# Substitutions in a minibinder against an EfeO-type cupredoxin-like domain

The target is an EfeO-type cupredoxin-like domain-containing protein.

Target sequence: MIARTVRLALLAAALMGAAAQAPASELPTFKLEMQDGKLIPPRIEVPAGQRIKIEVHNIGKSAAEFESVELRKEKVLAPGAQSFVVIAPLRPGEYKFFDDFHLNMPQGVIVAK

Starting binder sequence: SSELERRIAELEEEFARLWEELEKVVAKLGATFERIGEIPASPGAKSGAAKAEIAALKRRLRVLKKEKRTLMKQLVSITEKLRAARAALA

Here is the predicted structure of the unmutated complex.
Amino acid sequence: MIARTVRLALLAAALMGAAAQAPASELPTFKLEMQDGKLIPPRIEVPAGQRIKIEVHNIGKSAAEFESVELRKEKVLAPGAQSFVVIAPLRPGEYKFFDDFHLNMPQGVIVAK
Amino acid sequence: SSELERRIAELEEEFARLWEELEKVVAKLGATFERIGEIPASPGAKSGAAKAEIAALKRRLRVLKKEKRTLMKQLVSITEKLRAARAALA
């Protein structure tokens, strides 16, 4: 039961990340892996001026949260979970993000050009 | 041992319960941020009513952020206990 409950929570997070919305599959897509505070890659270059999708995969053994104050995005990921965020068109610039579960680790940056 | 396995199962269940609560709080945070962003763009944005609504939403953000921090601390603690218990079982 309990192991099934933890697996259900991980499965639910993964299913919530599944793209049932066909239009989102047409967005420029960038991958981020989170691993117990590591952000991989720590620098993500994206096109400015258009909607983008960041696919986020928590490959670590602890909880993670993709968070950006500037982008107003927060997404929690249980260990092993996959999800995504869709980001509105950005002006050229740098947009910091971090893992709110691992604040002692270096932040990452999305660079819109 | 069966006692250690039972303890692990209890921690996993508590983790799942608190995780569900955290997801709800984060969803409320997102909705609250979204509403705050909408008010300046709407008609009457400088009215006393609009200013009062923004103030109430900011108070709600503070409450939700505190709830989020409490849940996160609990989940970190459970994760540490699970790691230790699983290591002892191995």
């Amino acid at each position: 039961m309990i192991a099934r409950t933890v697996r259900l929570a991980l499965l639910a997070a993964a299913l919530m990340g599944a793209a049932a919305q066909a239009p989102a599959s047409e967005l420029p897509t960038f991958k981020l892996e989170m691993q117990d505070g590591k952000l991989i890659p720590p620098r993500i270059e994206v096109p400015a001026g258009q909607r983008i999708k960041i696919e986020v995969h928590n490959i670590g053994k602890s909880a993670a949260e993709f968070e950006s104050v500037e982008l107003r995005k927060e997404k929690v990921l249980a260990p092993g979970a996959q999800s995504f965020v869709v980001i509105a068109p950005l002006r050229p610039g740098e947009y910091k993000f971090f893992d709110d579960f691992h604040l002692n680790m270096p932040q990452g940056v999305i660079v819109a050009k | 041992s069966s006692e250690l396995e039972r303890r692990i199962a209890e921690l996993e269940e508590e983790f799942a319960r608190l995780w569900e609560e955290l997801e709800k709080v984060v969803a409320k945070l997102g909705a609250t941020f979204e509403r705050i962003g909408e008010i300046p763009a709407s008609p009457g944005a400088k009215s006393g009513a609009a200013k009062a609504e923004i103030a109430a939403l900011k108070r709600r953000l503070r409450v939700l952020k505190k709830e989020k921090r409490t849940l996160m601390k609990q989940l970190v603690s459970i994760t540490e206990k699970l790691r230790a218990a699983r290591a002892a079982l191995a």

All structures and binding effects described here come from computation, with none measured by experiment.

## 1. E23F+K68H

In the starting binder, the first template, E23 grazes target V76, while K68 forms salt bridges with an acidic cluster of target E65, E67, E74 and D100. The variant scores far below the template and is dropped. The model cannot place it reliably. Histidine is shorter than lysine and mostly uncharged, so it probably serves the cluster poorly, although E23F may contribute.

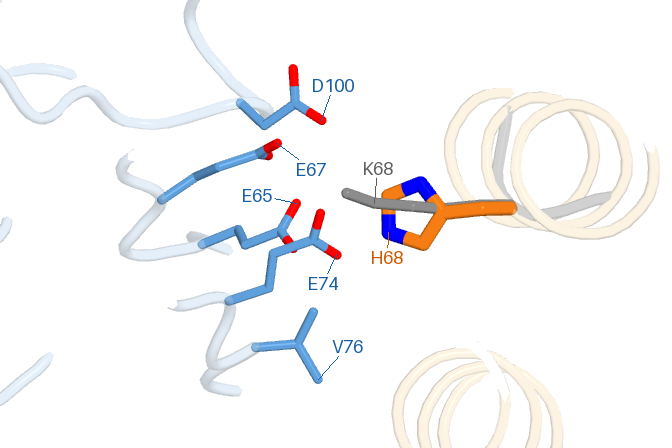
K68H overlaid on the template pose near target E65, E67, E74 and D100, with the old side chain gray, the new one orange and target residues blue. The close-ups each come from a single predicted structure, whose polar contacts are dashed; only those that persist from model to model count as bonds in the text.

## 2. W19V+L22Y

Binder W19 lies against target A63, V76, L77, A78 and F101, and binder L22 shares target V76 and F101. The pair is predicted to weaken binding, and the template stays. No dependable binding mode emerges. Valine may cover too little of this hydrophobic patch, or tyrosine may crowd it.

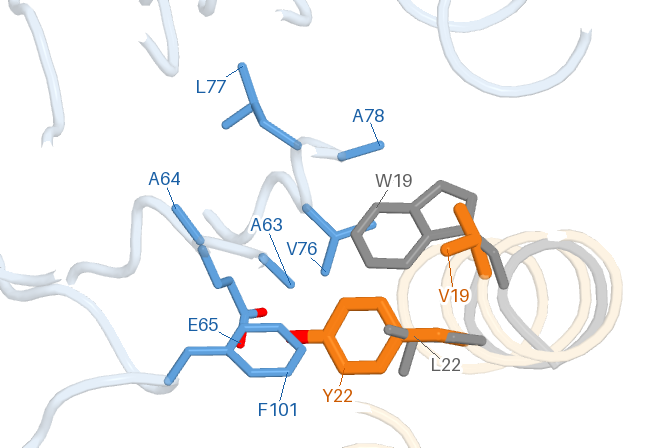
W19V+L22Y overlaid on the template pose, with target A63, V76, L77, A78 and F101.

## 3. K58Q+T79S

On the binder's second helix, K58 has no lasting contact with the target, and T79 only brushes target K61. By the model, this variant is less likely to bind, so it is set aside. Its placement is uncertain, and the sparse original contacts do not explain the loss.

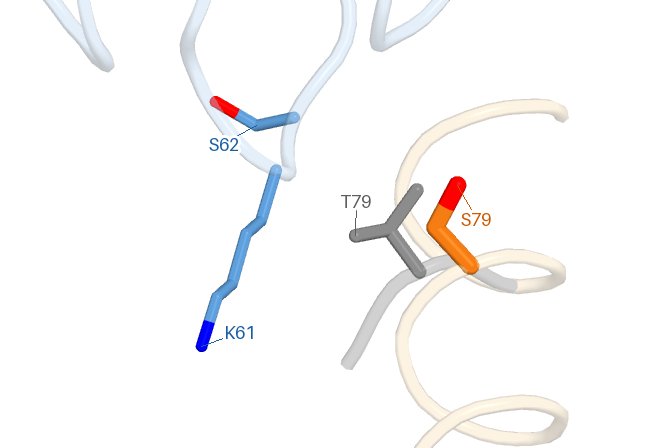
T79S beside target K61 and S62.

## 4. M72L+R83F

Binder M72 rests against target D100 and F101, whereas R83 has no regular partner on the target. The variant scores below the template and is not kept. With no reliable complex to inspect, one possibility is that branched leucine fits less well than flexible methionine, but an effect of R83F cannot be excluded.

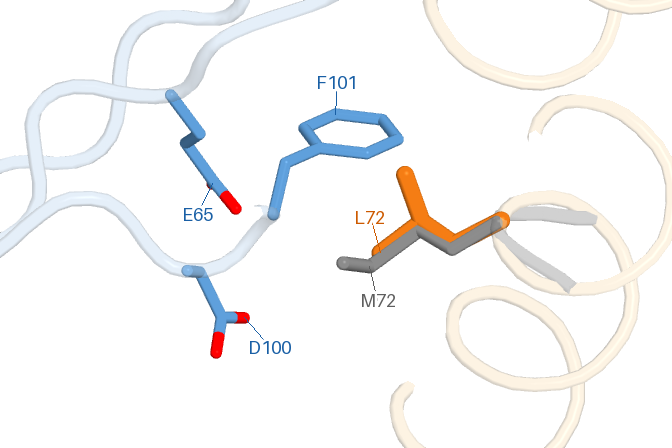
M72L overlaid on the template pose, with target E65, D100 and F101.

## 5. W19F+L75I

Binder W19 spans the hydrophobic patch from target A63 and F101 to V76, L77 and A78, while L75 makes no consistent contact. Together the substitutions are predicted to strengthen binding greatly, and the variant becomes the template.

F19 keeps target V76, L77 and A78, and I75 now meets target F101. Elsewhere, binder F15 gains contact with target P79, and binder T79 with target S62. The smaller ring may let both helices settle more snugly, though neither substitution can be credited alone.

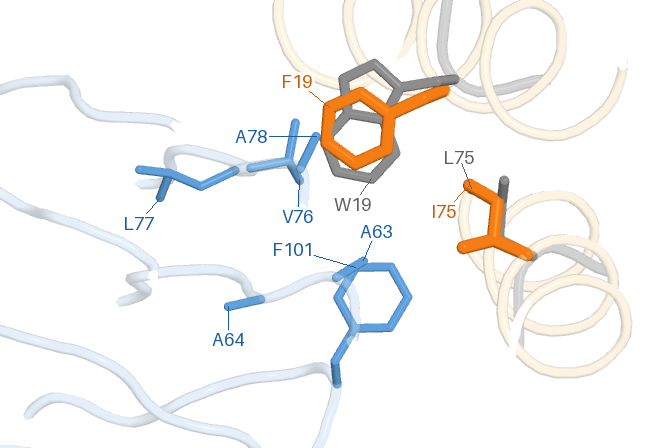
W19F+L75I among target A63, V76, L77, A78 and F101.

## 6. L18V+L29I

Binder L18 does not engage the target, and L29 lightly touches target E74. This pair is predicted to be advantageous and is carried forward. V18 still has no partner, and I29 remains at the fringe of target E74. The contacts leave the gain unexplained; a subtle change in packing between the binder's helices is possible.

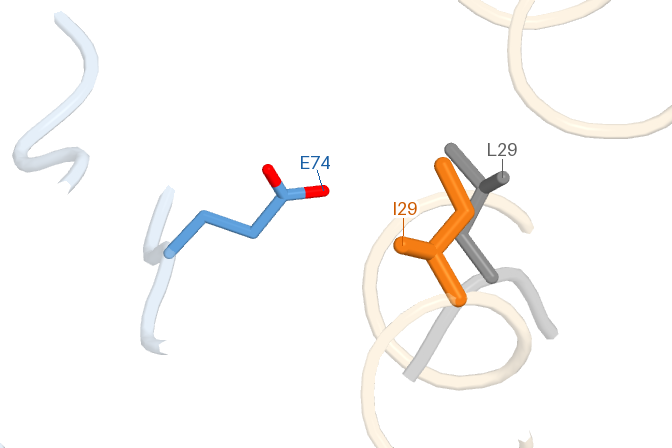
L29I next to target E74.

## 7. F19M+K68R

Binder F19 covers target V76, L77 and A78, and K68 pairs with the acidic cluster. The model finds this variant far less likely to bind, leaving the template unchanged. It yields no trustworthy pose. Since arginine keeps the positive charge, shape may be the issue: its broad end may fit the cluster poorly, or methionine may be an inadequate replacement for the flat ring.

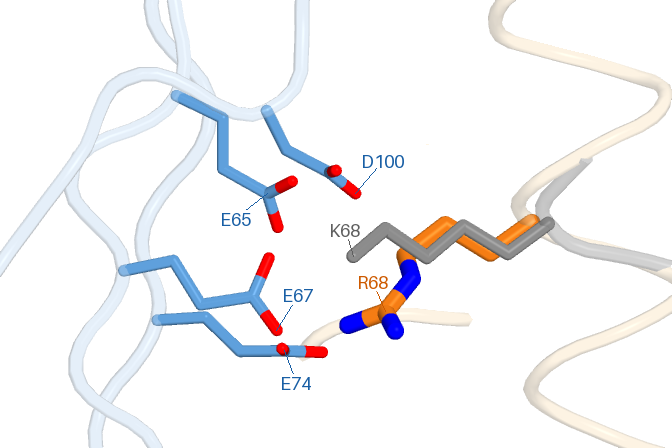
K68R overlaid on the template pose, with target E65, E67, E74 and D100.

## 8. A45G+A49E

A45 sits in the binder's connecting loop and A49 in its second helix, neither in sustained contact with the target. The variant scores about level with the template, which is retained. G45 and E49 also stay clear of the interface, which probably explains why added flexibility and charge matter little here.

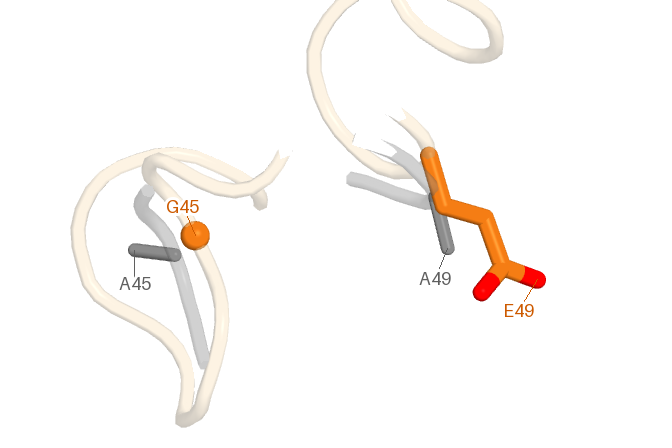
A45G+A49E, with no target residue close enough to draw.

## 9. V26H+M72Y

Binder V26 sits against target E74 and V76, and M72 against target D100 and F101. These substitutions are predicted to be severely damaging and are discarded. The model settles on no convincing complex. Both introduce larger, more polar rings where the surfaces already meet, so either could push the binder away.

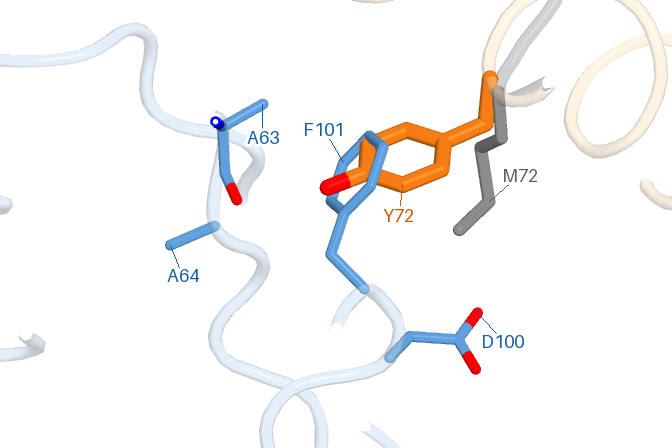
M72Y overlaid on the template pose, with target A63, A64, D100 and F101.

## 10. E23M+I75F

In the template, binder E23 leans on target V76 and I75 on target F101. A large weakening of binding is predicted, so the template stands.

F75 reaches target A63 and A78 as well as F101, but the binder shifts. M23 has no stable contact, binder F19 loses target L77, and binder L22 loses target F101. The bulky ring may act as a wedge, gaining local contacts at its neighbors' expense, although E23M could share the blame.

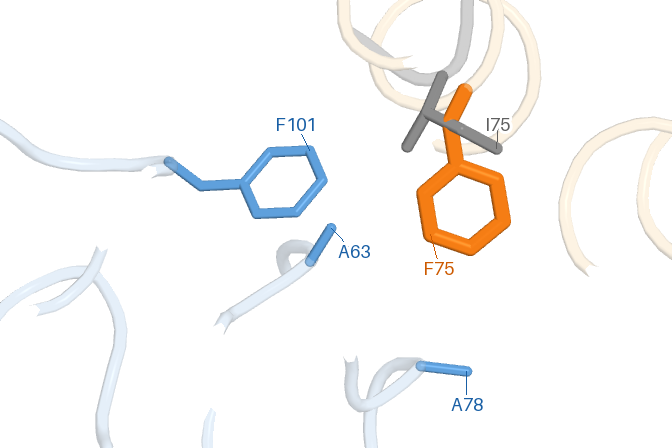
I75F with target A63, A78 and F101.

## 11. E23S+F33W

Along the binder's first helix, E23 contacts target V76 and F33 lies against target R72. The pair is predicted to be tolerated, with no clear gain, and is not adopted. S23 only skims target V76, while W33 maintains the contact with R72. This suggests that glutamate is dispensable at position 23 and that either aromatic side chain can lie along the arginine.

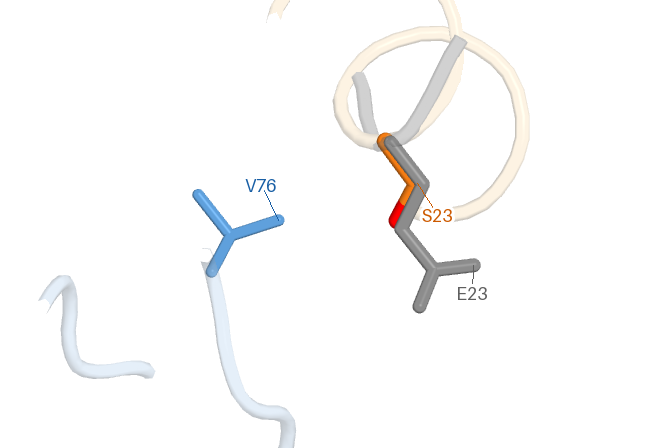
E23S beside target V76.

## 12. F19L+V26A

Binder F19 contacts target V76, L77 and A78, and V26 contacts target E74 and V76. The variant scores far below the template and is rejected. Only glancing contacts remain, from L19 to target V76 and from A26 to target E74. Both side chains are still nonpolar but smaller, so they probably fail to fill the space against the target strand.

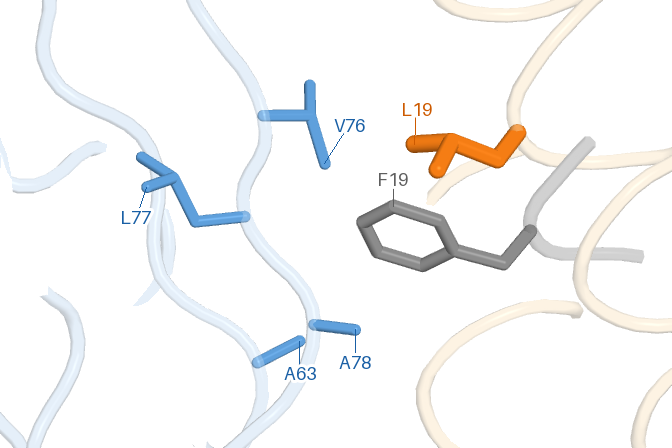
F19L with target A63, V76, L77 and A78.

## 13. V26N+V76I

Binder V26 meets target E74 and V76, while the binder's own V76 touches target F101. Binding is less likely by the model, and neither substitution is kept.

N26 retains contact with target E74 and hydrogen-bonds to its backbone, and I76 still meets target F101. However, binder K68 loses its salt bridges to target E67 and D100. The new hydrogen bond apparently does not repay that loss, which either substitution might cause.

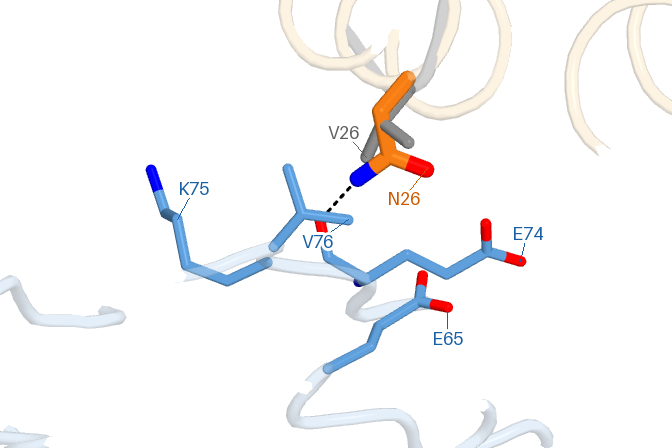
V26N near target E65, E74, K75 and V76.

## 14. R7L

R7 lies near the start of the binder's first helix, without a persistent target contact. Predicted binding is essentially unchanged, and the template keeps R7. Leucine finds no partner either, consistent with a position outside the interface.

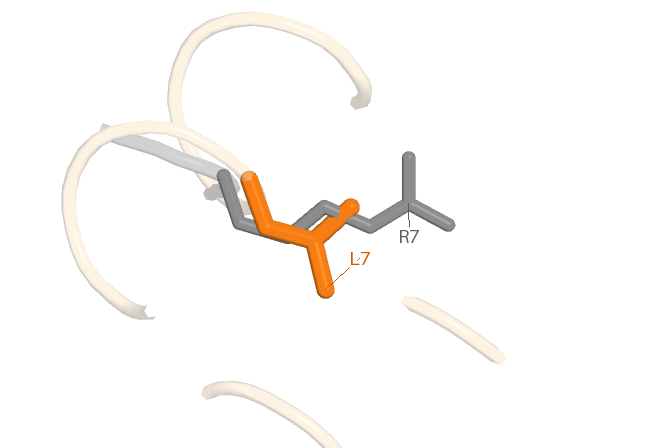
R7L, with no target residue in drawing range.

## 15. P40E

P40, at the far end of the binder's first helix, has no regular contact with the target. The variant scores above the template and replaces it. E40 forms a salt bridge with target R72, the residue that binder F33 lies against. The gain belongs to this lone substitution and probably reflects the new charge pair, though removing proline may also help the helix.

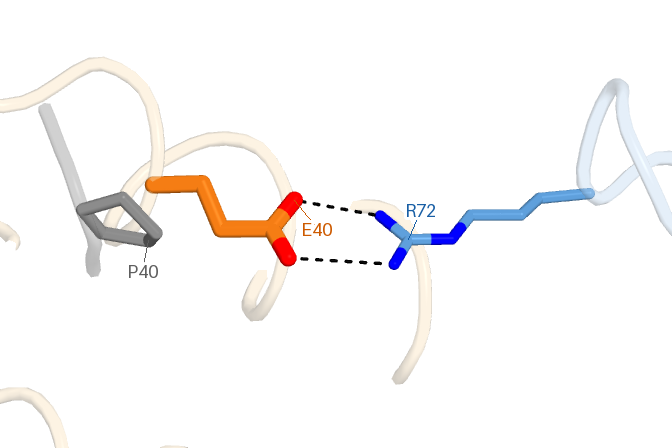
P40E and target R72.

## 16. F33Y+K68Y

Binder F33 flanks target R72, and K68 bridges target E65, E67, E74 and D100. The pair is predicted to weaken binding sharply and is dropped. No well-defined complex results. Replacing lysine with a bulky neutral ring among carboxylates is the likelier cause, since position 33 accepted tryptophan in variant 11, but F33Y is not tested alone.

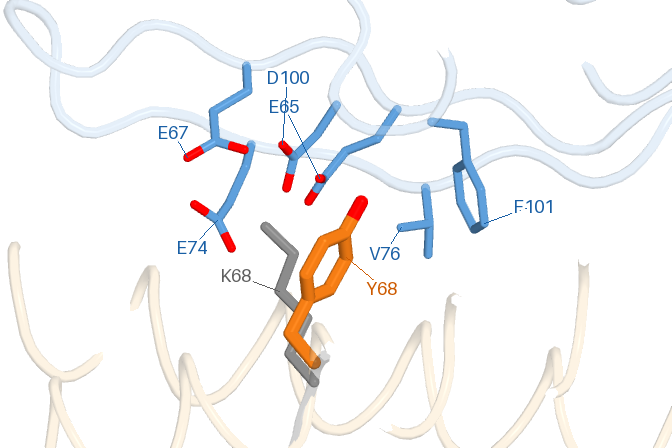
K68Y overlaid on the template pose, with target E65, E67, E74 and D100.

## 17. F19K+I75A

Binder F19 and I75 share the hydrophobic patch, the former at target V76, L77 and A78 and the latter at target F101. By the model, the variant is much less likely to bind, and the template holds. Its position on the target is unresolved. Lysine would bring charge onto a nonpolar surface and alanine would cover less of F101, either of which could be costly.

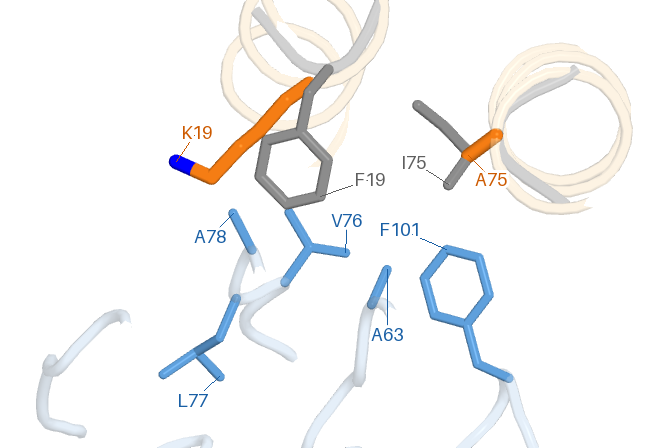
F19K+I75A overlaid on the template pose, with target V76, L77, A78 and F101.

## 18. K58Q

Binder K58 has no stable partner on the target. This substitution is predicted to be neutral and is not carried forward. Q58 likewise stays out of contact. That points toward T79S, or the combination, as the source of the loss in variant 3, with the caveat that the template has since changed.

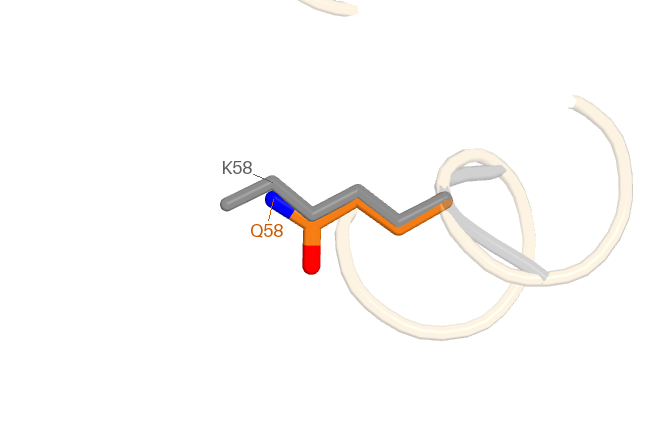
K58Q, with no target residue near enough to show.

## 19. V26K+E40Q

Binder V26 nestles against target E74 and V76, and E40 pairs with target R72. The variant falls far below the template in the predictions and is not adopted. The model gives it no dependable placement. Glutamine cannot form the salt bridge, and lysine may be too long for the valine's niche despite the acidic residues nearby.

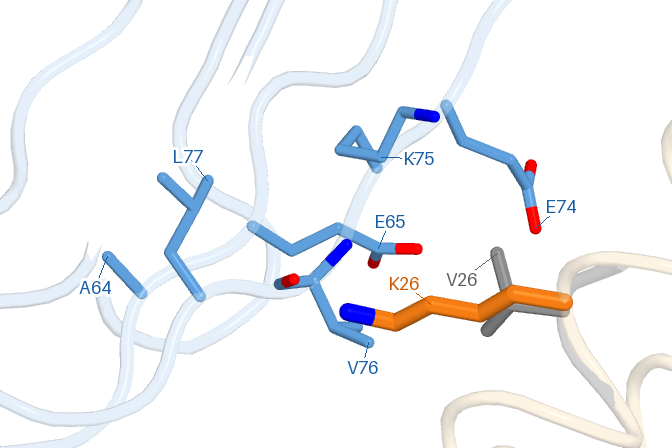
V26K overlaid on the template pose, with target E65, E74, K75 and V76.

## The final design and what the predictions favor

The best design is variant 15, which carries L18V+W19F+L29I+P40E+L75I. It scores far above the start, and its interface is predicted with confidence.

Final binder sequence: SSELERRIAELEEEFARVFEELEKVVAKIGATFERIGEIEASPGAKSGAAKAEIAALKRRLRVLKKEKRTLMKQIVSITEKLRAARAALA

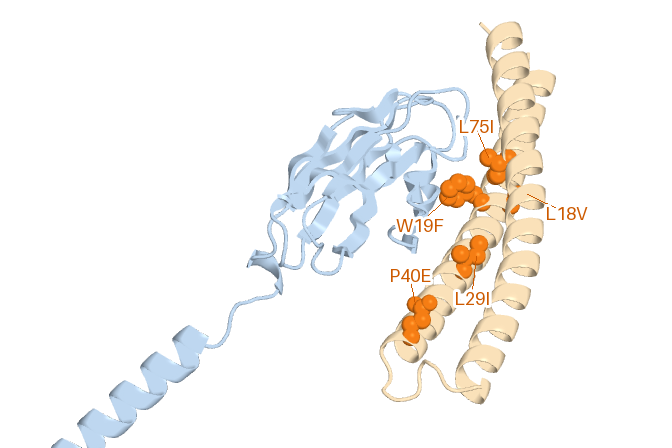
The final complex, with the target pale blue, the binder pale orange and side chains that differ from the start as orange spheres.

The predictions favor a closely fitted nonpolar face over target V76, L77, A78 and F101. On the binder's first helix, this means phenylalanine at 19, leucine at 22 and compact valine at 26, bordered by F15 against target P79 and I29 against target E74. Binder position 23 also touches target V76 but appears to accept serine. On the second helix, binder M72, I75 and V76 gather around target F101, where medium-sized, nonaromatic side chains seem to fit best.

Beside that face, the model favors complementary charges: lysine at binder position 68 for target E65, E67, E74 and D100, and glutamate at 40 for target R72, with phenylalanine or tryptophan at 33 alongside. Every variant replacing K68 scores far lower, though each carries another substitution. Among the gains, only P40E is isolated.

With the same caution about paired substitutions, the predictions argue against nonaromatic residues at binder position 19, smaller, polar or charged residues at 26, and bulky rings at 22, 72 or 75. Changes at 7, 45, 49 and 58 offer no predicted benefit. An added contact appears worthwhile only when the existing hydrophobic fit and salt bridges survive it.